Designing a minibinder for a bacterial aldolase

How can a small protein hold on to a surface where charged and nonpolar groups lie side by side? The target, 2-dehydro-3-deoxy-6-phosphogalactonate aldolase from Eubacteriales, poses this problem with a largely helical site that mixes glutamates, a histidine and an arginine with alanine, valine and leucine. Burying nonpolar surface is generally favorable, but stripping water from a charge is costly unless that charge finds a partner.

The target sequence is: MTKTMEKIIAGKVIAIVRGISEKNILPTVQALKDGGVTCIEVTFSMSSAGKSAETVHSIRKIKEHFGDEITLGAGTVLTPEAVALAKEAGATYIISPNIDEAVIKETKRLGLVSIPGAVTPSEVYQAYCWGADIVKLFPAASLGLGYVKAVLGPLDGIPVAAVGGIDATNYQAFLNAGCVGVGIGGNLVNQRLIEAGDFHGITKLALEYGLK

The starting binder, 70 residues long with two helices facing the site, is: GFREEMERITDDFPEAMRVAERIFSRALKAGLEEGSKKAVREAIKMLRGMVRMLTRDYLAALEEEVERHS

Modelled complex:
């Protein structure tokens, strides 16, 4: 098990940083870290509203400023090209909303941790066979805890993280069900607080997860 | 505002392109040292993909920021 994989599992919570400007990226990550959340995913955008260069730069800024204090990943990585860009910028893990053989294999070829998204047992197993280190079960809360348990039963050797609709009130239930971690977006990385410059509010949200 | 956002967009692009160039240069050098035509072709393919992605997104960001200001 790689050092990155160990940190993700020990950290339990991956904060999903989506749509946060370069100006706000460092204070956002600092606020999360102050609240005990040190696993960070910075997402690319499907809309291609021109944010791929900004995402690469944000990943680079986080890596340069925090070094090993932050376990840094890239999210919404849909192509091998984006995997390469994310790695060069400093990411050590790659998260996707889907399973894609080329993305998973490039991720592993480059020595990164692979975390593709799946819904069904077939997808979970196929991602595992292609080399995924953790399979992101998404959207977990909408599918329900009962569904998550049912998928994990026959696939109990495959590390799974729950993502989608998770917050401080329910994340422990997913861990207790056998997930190795959770991914949390706007319920933690609250864009309104960040845009208002209320980074203390972000730290307060992070502290609710009891990781510190 | 508009000026600050346009400047940020135009500053980010050259930096991301330099990242793409470093990836390509490393892959090309490795392929040439191995004498592997396949590895060189894969390096070129990767460069094409990265340049296409970054350029498409850059142009979209510029146009979208103009529309947002208008």
């Amino acid at each position: 098990m790689t050092k990155t994989m160990e940190k993700i599992i020990a950290g339990k919570v991956i904060a999903i940083v989506r749509g946060i400007s370069e100006k706000n990226i460092l204070p956002t990550v600092q606020a999360l870290k102050d609240g005990g959340v040190t696993c960070i995913e910075v997402t690319f955008s499907m809309s291609s509203a021109g944010k791929s260069a900004e995402t690469v730069h944000s990943i680079r800024k986080i890596k340069e400023h925090f070094g090993d204090e932050i376990t840094l990943g890239a999210g919404t990585v849909l192509t091998p090209e984006a995997v390469a860009l994310a790695k060069e910028a400093g990411a050590t893990y790659i998260i996707s909303p889907n399973i894609d053989e080329a993305v998973i294999k490039e991720t592993k070829r480059l020595g990164l941790v692979s975390i593709p998204g799946a819904v069904t047992p077939s997808e979970v197993y196929q991602a595992y066979c292609w080399g995924a280190d953790i399979v992101k079960l998404f959207p977990a809360a909408s599918l329900g805890l009962g569904y998550v348990k049912a998928v994990l039963g026959p696939l109990d050797g495959i590390p799974v993280a729950a993502v989608g609709g998770i917050d401080a009130t329910n994340y422990q239930a997913f861990l207790n069900a056998g997930c190795v971690g959770v991914g949390i977006g706007g319920n933690l990385v609250n864009q309104r607080l960040i845009e208002a410059g209320d980074f203390h509010g972000i730290t307060k949200l992070a502290l609710e997860y009891g990781l510190k | 505002g508009f000026r600050e956002e346009m400047e940020r967009i135009t500053d980010d692009f050259p930096e991301a392109m330099r990242v793409a160039e470093r990836i390509f240069s490393r892959a090309l050098k490795a392929g040439l040292e191995e004498g592997s035509k396949k590895a060189v072709r894969e390096a070129i393919k990767m460069l094409r993909g990265m340049v296409r992605m970054l350029t498409r997104d850059y142009l979209a960001a510029l146009e979208e920021e103009v529309e947002r200001h208008s």

All structures and binding outcomes described here come from computation, and none is a measurement. Each variant is built from, and compared with, the best design so far, called the parent.

What happens with D12->F, in the binder's first helix?

Result: The modelled interaction gets much stronger. The aspartate lies against target A53 and E54 and hydrogen-bonds to H57, but its negative charge sits close to target E22. Phenylalanine gives up the hydrogen bond and packs against all four residues, while binder E15 gains a salt bridge to target R60. Replacing a repelled charge with a broad, neutral ring probably accounts for the gain. F12 is carried forward.

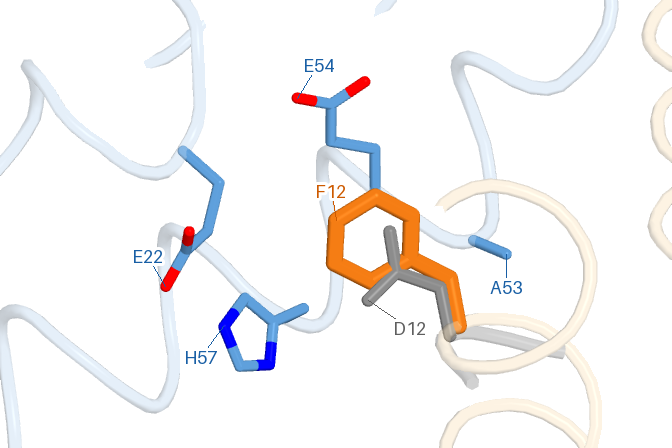
D12->F is shown with the old side chain in gray, the new one in orange, and target E22, A53, E54 and H57 in blue. The close-ups each come from a single predicted structure, whose polar contacts are dashed; the discussion ignores those that don't recur across predictions.

How does the binder respond to R8->Y + L54->Q, one mutation in each helix?

Result: The predicted effect is strongly negative, and the variant cannot be placed on the target with confidence. In the parent, R8 forms a salt bridge with target E54, and L54 rests against target S52 and L85. Tyrosine cannot supply that charge, and glutamine brings a polar amide to a partly greasy spot. Either mutation, or both, could be responsible.

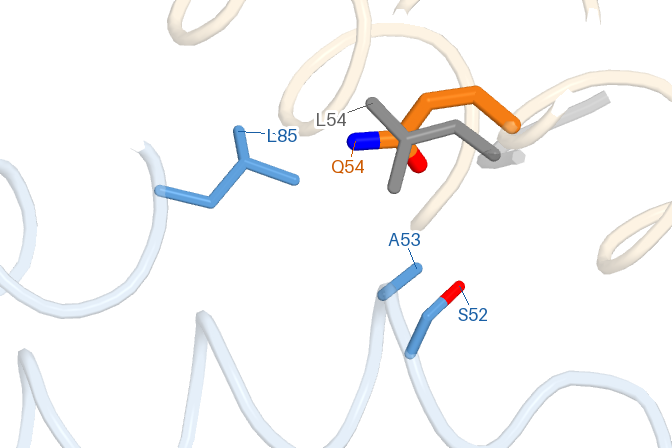
L54->Q is shown near target S52, A53 and L85, with the variant laid onto the earlier design's pose.

What does D57->T do in the second helix?

Result: The modelled interface deteriorates sharply, with no reliable binding pose. Binder D57 lies against target G50 and S52, making a backbone-to-backbone hydrogen bond with the first and another hydrogen bond with the second. Threonine branches close to the backbone and has no carboxylate, so it may be unable to reproduce this fit. D57 stays.

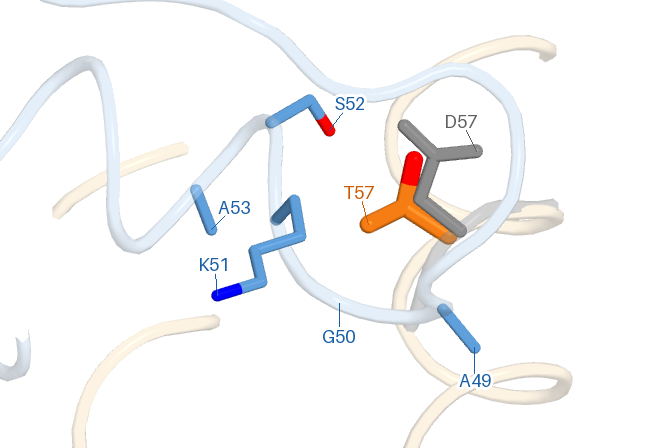
D57->T is shown beside target A49 through A53, with the variant laid onto the earlier design's pose.

What comes of L47->Y, also in the second helix?

Result: The modelled interaction gets stronger. Neither leucine nor tyrosine touches the target consistently, so the contacts do not explain the gain. An effect on the binder's own packing is possible. Y47 joins F12 in the parent.

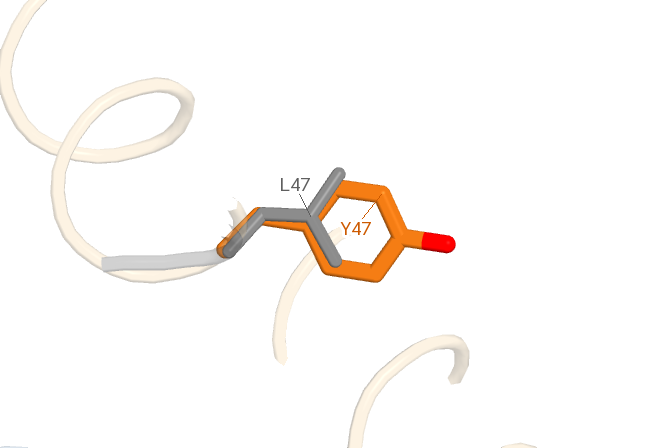
L47->Y is shown, with no target residue close enough to be drawn.

How does R22->K + M53->F fare?

Result: The predicted effect is negative. Binder R22 makes a salt bridge with target E88, though it also lies near the positive target R60; lysine only grazes E88. Binder M53 packs against target F44 and A82, and phenylalanine keeps both while adding S52 and L85. More contacts therefore do not guarantee a better design. The lost salt bridge or the stiffer, bulkier ring may be the cost, but the pair cannot separate them, and neither is kept.

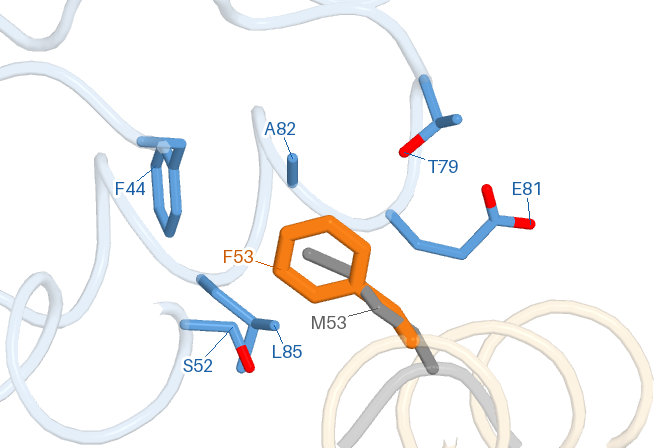
M53->F is shown among target residues including F44, S52, A82 and L85.

What happens when F12->D restores the starting residue in the parent that carries Y47?

Result: The modelled interface deteriorates. Aspartate touches target A53, E54 and H57 and recovers its hydrogen bond to H57, but again puts negative charge near target E22. Binder E15 also loses its hydrogen bond to H57 and its packing against target R60. This supports the inference that the ring is worth more here than the aspartate's hydrogen bond. F12 remains.

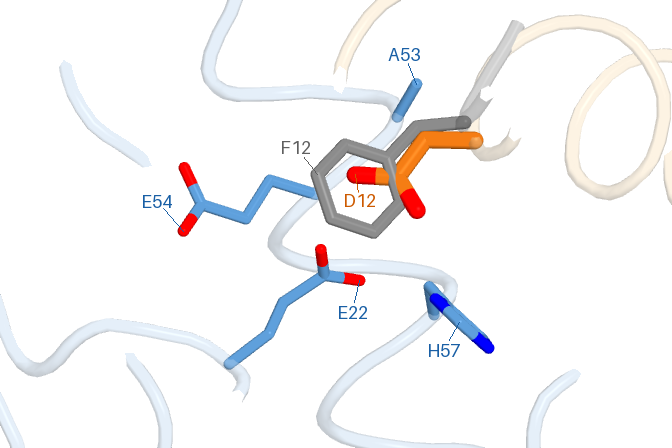
F12->D is shown beside target E22, A53, E54 and H57.

What does F12->Y make of the same site?

Result: The modelled interaction is essentially unchanged. Tyrosine covers target E22, A53, E54 and H57 just as phenylalanine does, and its hydroxyl finds no new partner. The aromatic ring seems to be the useful part. The parent keeps F12.

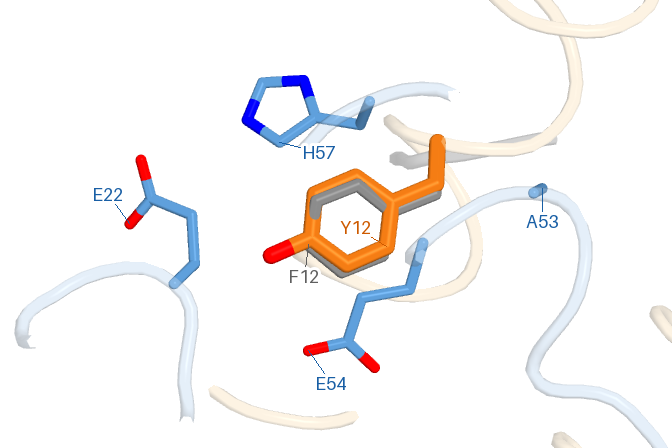
F12->Y is shown with target E22, A53, E54 and H57.

What follows from M46->K + D57->T, both in the second helix?

Result: The modelled interaction becomes far weaker. Binder M46 rests on target P80 and E81, whereas lysine leaves them for a salt bridge with target E106, close to the like charge of target R109. T57 makes a backbone hydrogen bond with target G50 but lacks the aspartate's packing and its bond to S52. Binder A61 also loses touch with G50. Since D57->T alone causes a large predicted loss, this variant says little about lysine itself. Both mutations are dropped.

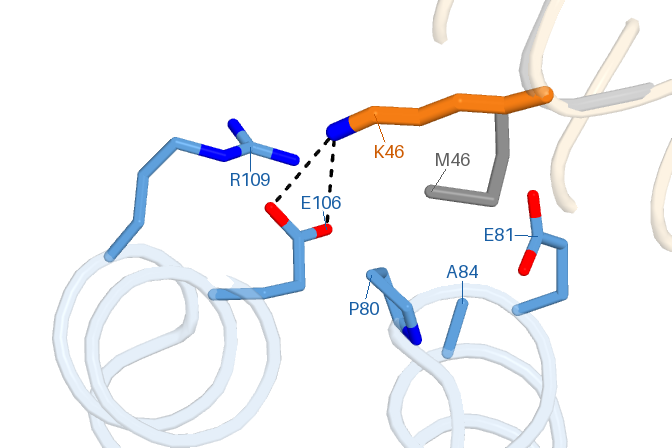
M46->K is shown with target P80, E81, A84, E106 and R109.

How does the interface take F12->R + M50->N?

Result: The predicted effect is negative. Arginine forms a salt bridge with target E22 and still touches A53 and H57, but loses the ring's contact with E54. Asparagine meets target E81 and L85, as binder M50 does, with a shorter and more polar side chain. Elsewhere, binder M53 loses contact with target F44, and binder A61 with target G50. The new charge pair may not repay the poorer nonpolar packing, though neither mutation can be singled out. The parent stands.

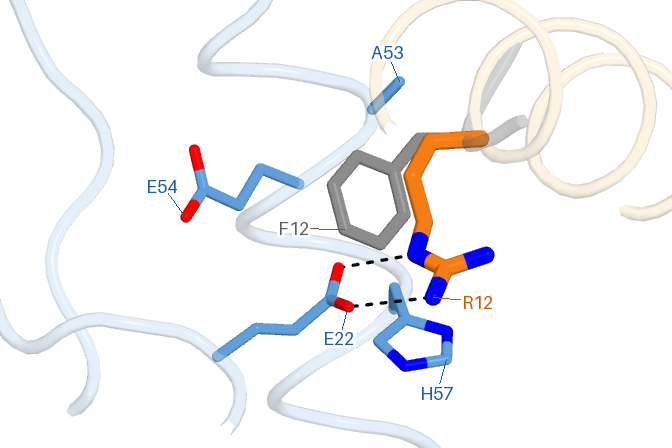
F12->R is shown next to target E22, A53, E54 and H57.

What is the effect of V19->F, in the first helix?

Result: The modelled interface improves. Valine touches target V56 and E88, and phenylalanine reaches R60 and A89 as well. The ring probably fills the space better, covering small nonpolar residues and the hydrocarbon stems of charged ones. The gain comes even though binder E15 loses its packing and salt bridge with R60. F19 is carried forward with F12 and Y47.

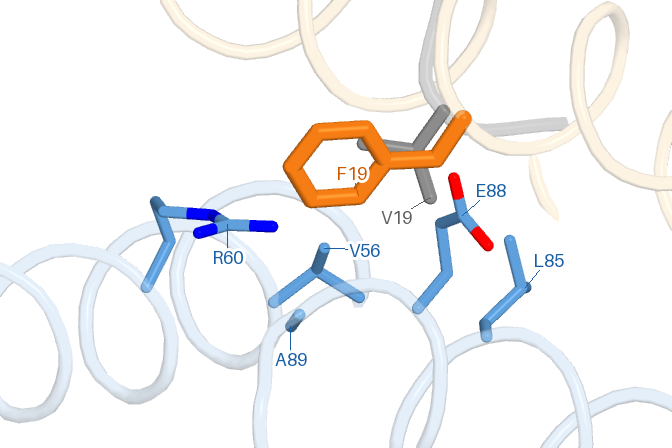
V19->F is shown among target V56, R60, L85, E88 and A89.

What does the charge reversal E33->K do in the first helix?

Result: The predicted effect is neutral. Neither side chain has a lasting contact with the target, which is consistent with either charge being tolerated. Binder A61 loses its contact with target G50 at no evident cost. The parent retains E33.

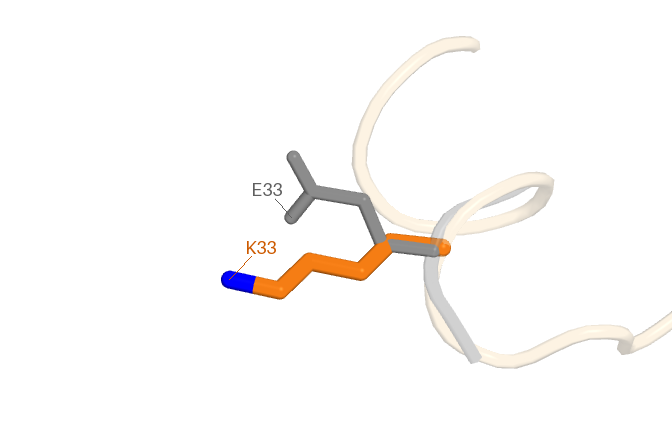
E33->K is shown, with no target residue within drawing range.

What happens with M53->Q on its own?

Result: The modelled interaction gets much weaker. Methionine lies against target F44 and A82, while glutamine holds no stable contact with the target. The two are similar in length, so the likely problem is a polar amide facing a nonpolar patch. M53 stays.

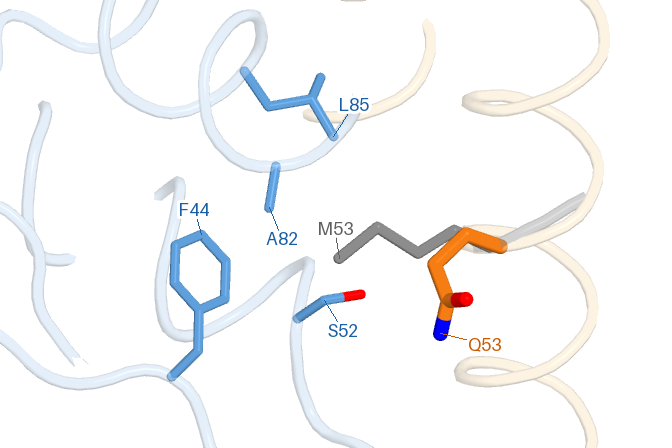
M53->Q is shown near target F44, S52, A82 and L85.

How does P14->E + V40->I, one mutation in each helix, turn out?

Result: The predicted effect is positive. Neither position makes steady contact with the target before or after, so direct contacts offer no explanation. Removing proline can make a helix more regular, and isoleucine might fill out the binder's interior, but these are guesses and the credit cannot be divided. Both mutations enter the parent.

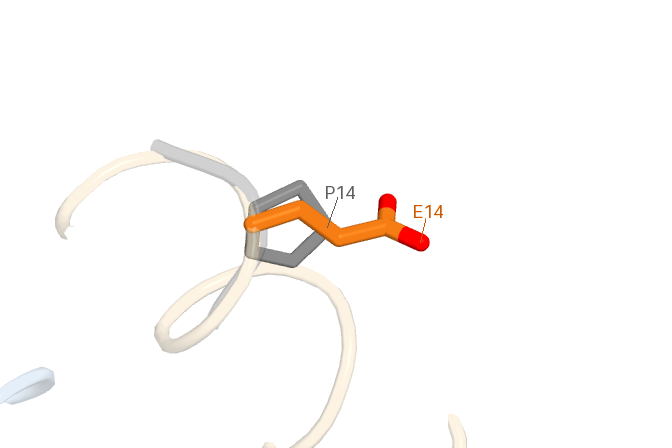
P14->E is shown, with no target residue near enough to appear.

What does removing a hydroxyl with Y47->F do?

Result: The modelled interface holds about level. Position 47 still has no consistent target contact, and a new contact between binder A60 and target A49 brings no clear benefit. Whatever tyrosine contributes apparently does not require its hydroxyl. Y47 is retained.

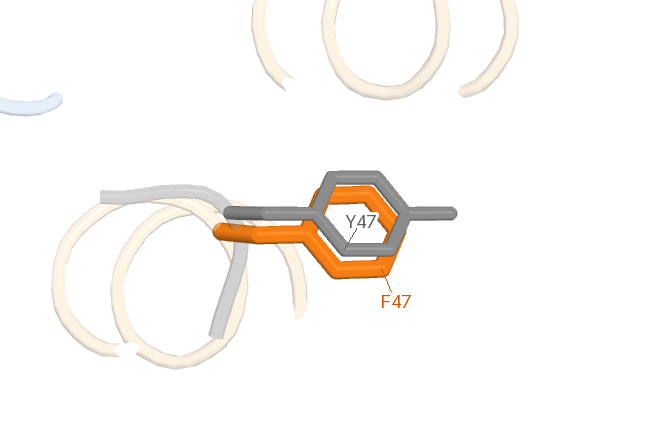
Y47->F is shown, with no target residue close enough to include.

What comes of A61->N, in the second helix?

Result: The modelled interaction stays much the same. Alanine rests against target G50, and asparagine replaces that contact with a hydrogen bond to the G50 backbone. The exchange appears to be an even one, so A61 stays.

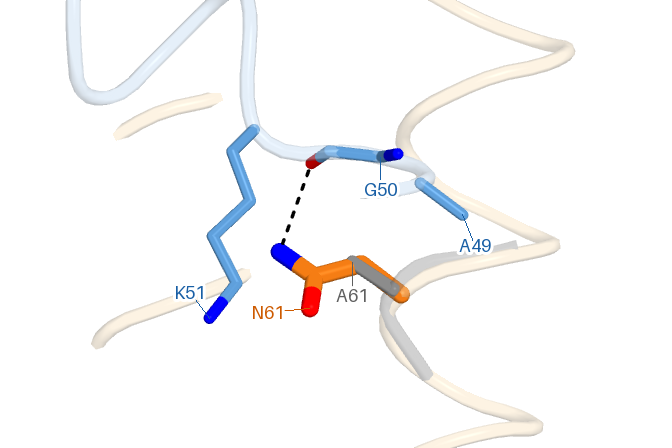
A61->N is shown beside target A49, G50 and K51.

The best design overall carries D12->F + P14->E + V19->F + V40->I + L47->Y. Its modelled interaction is far stronger than that of the starting binder, and its interface is predicted with confidence.

Its sequence is: GFREEMERITDFFEEAMRFAERIFSRALKAGLEEGSKKAIREAIKMYRGMVRMLTRDYLAALEEEVERHS

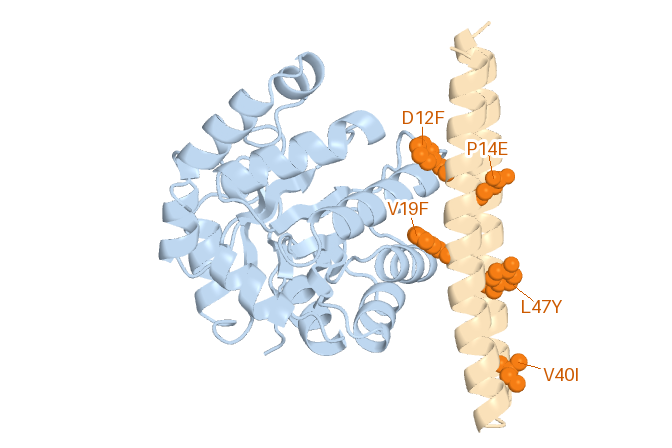
The whole final complex is shown with the target in pale blue, the binder in pale orange, and side chains that differ from the start as orange spheres.

On the binder's first helix, the predictions favor aromatic rings in two places: phenylalanine or tyrosine at 12, over target E22, A53, E54 and H57, and phenylalanine at 19, against target V56, R60, E88 and A89. In the final model, binder I23 adds packing on target A84, L85 and E88. Salt bridges surround these contacts, joining binder R8 to target E54, binder E15 to target R60, and binder R22 and R26 to target E88, although none is tested alone.

On the second helix, the predictions favor aspartate at 57, beside target G50 and S52, and methionine at 53, even though its contacts with target F44 and A82 do not persist in the final model. Nonpolar binder M46, M50 and L54 cover target P80, E81 and L85; they are replaced only in paired mutations, so their individual value is less certain. Away from the target, an aromatic residue at 47 and the pair E14 and I40 are favored. The clearest things the predictions warn against are aspartate at binder position 12 next to target E22, glutamine at binder position 53, and threonine at binder position 57.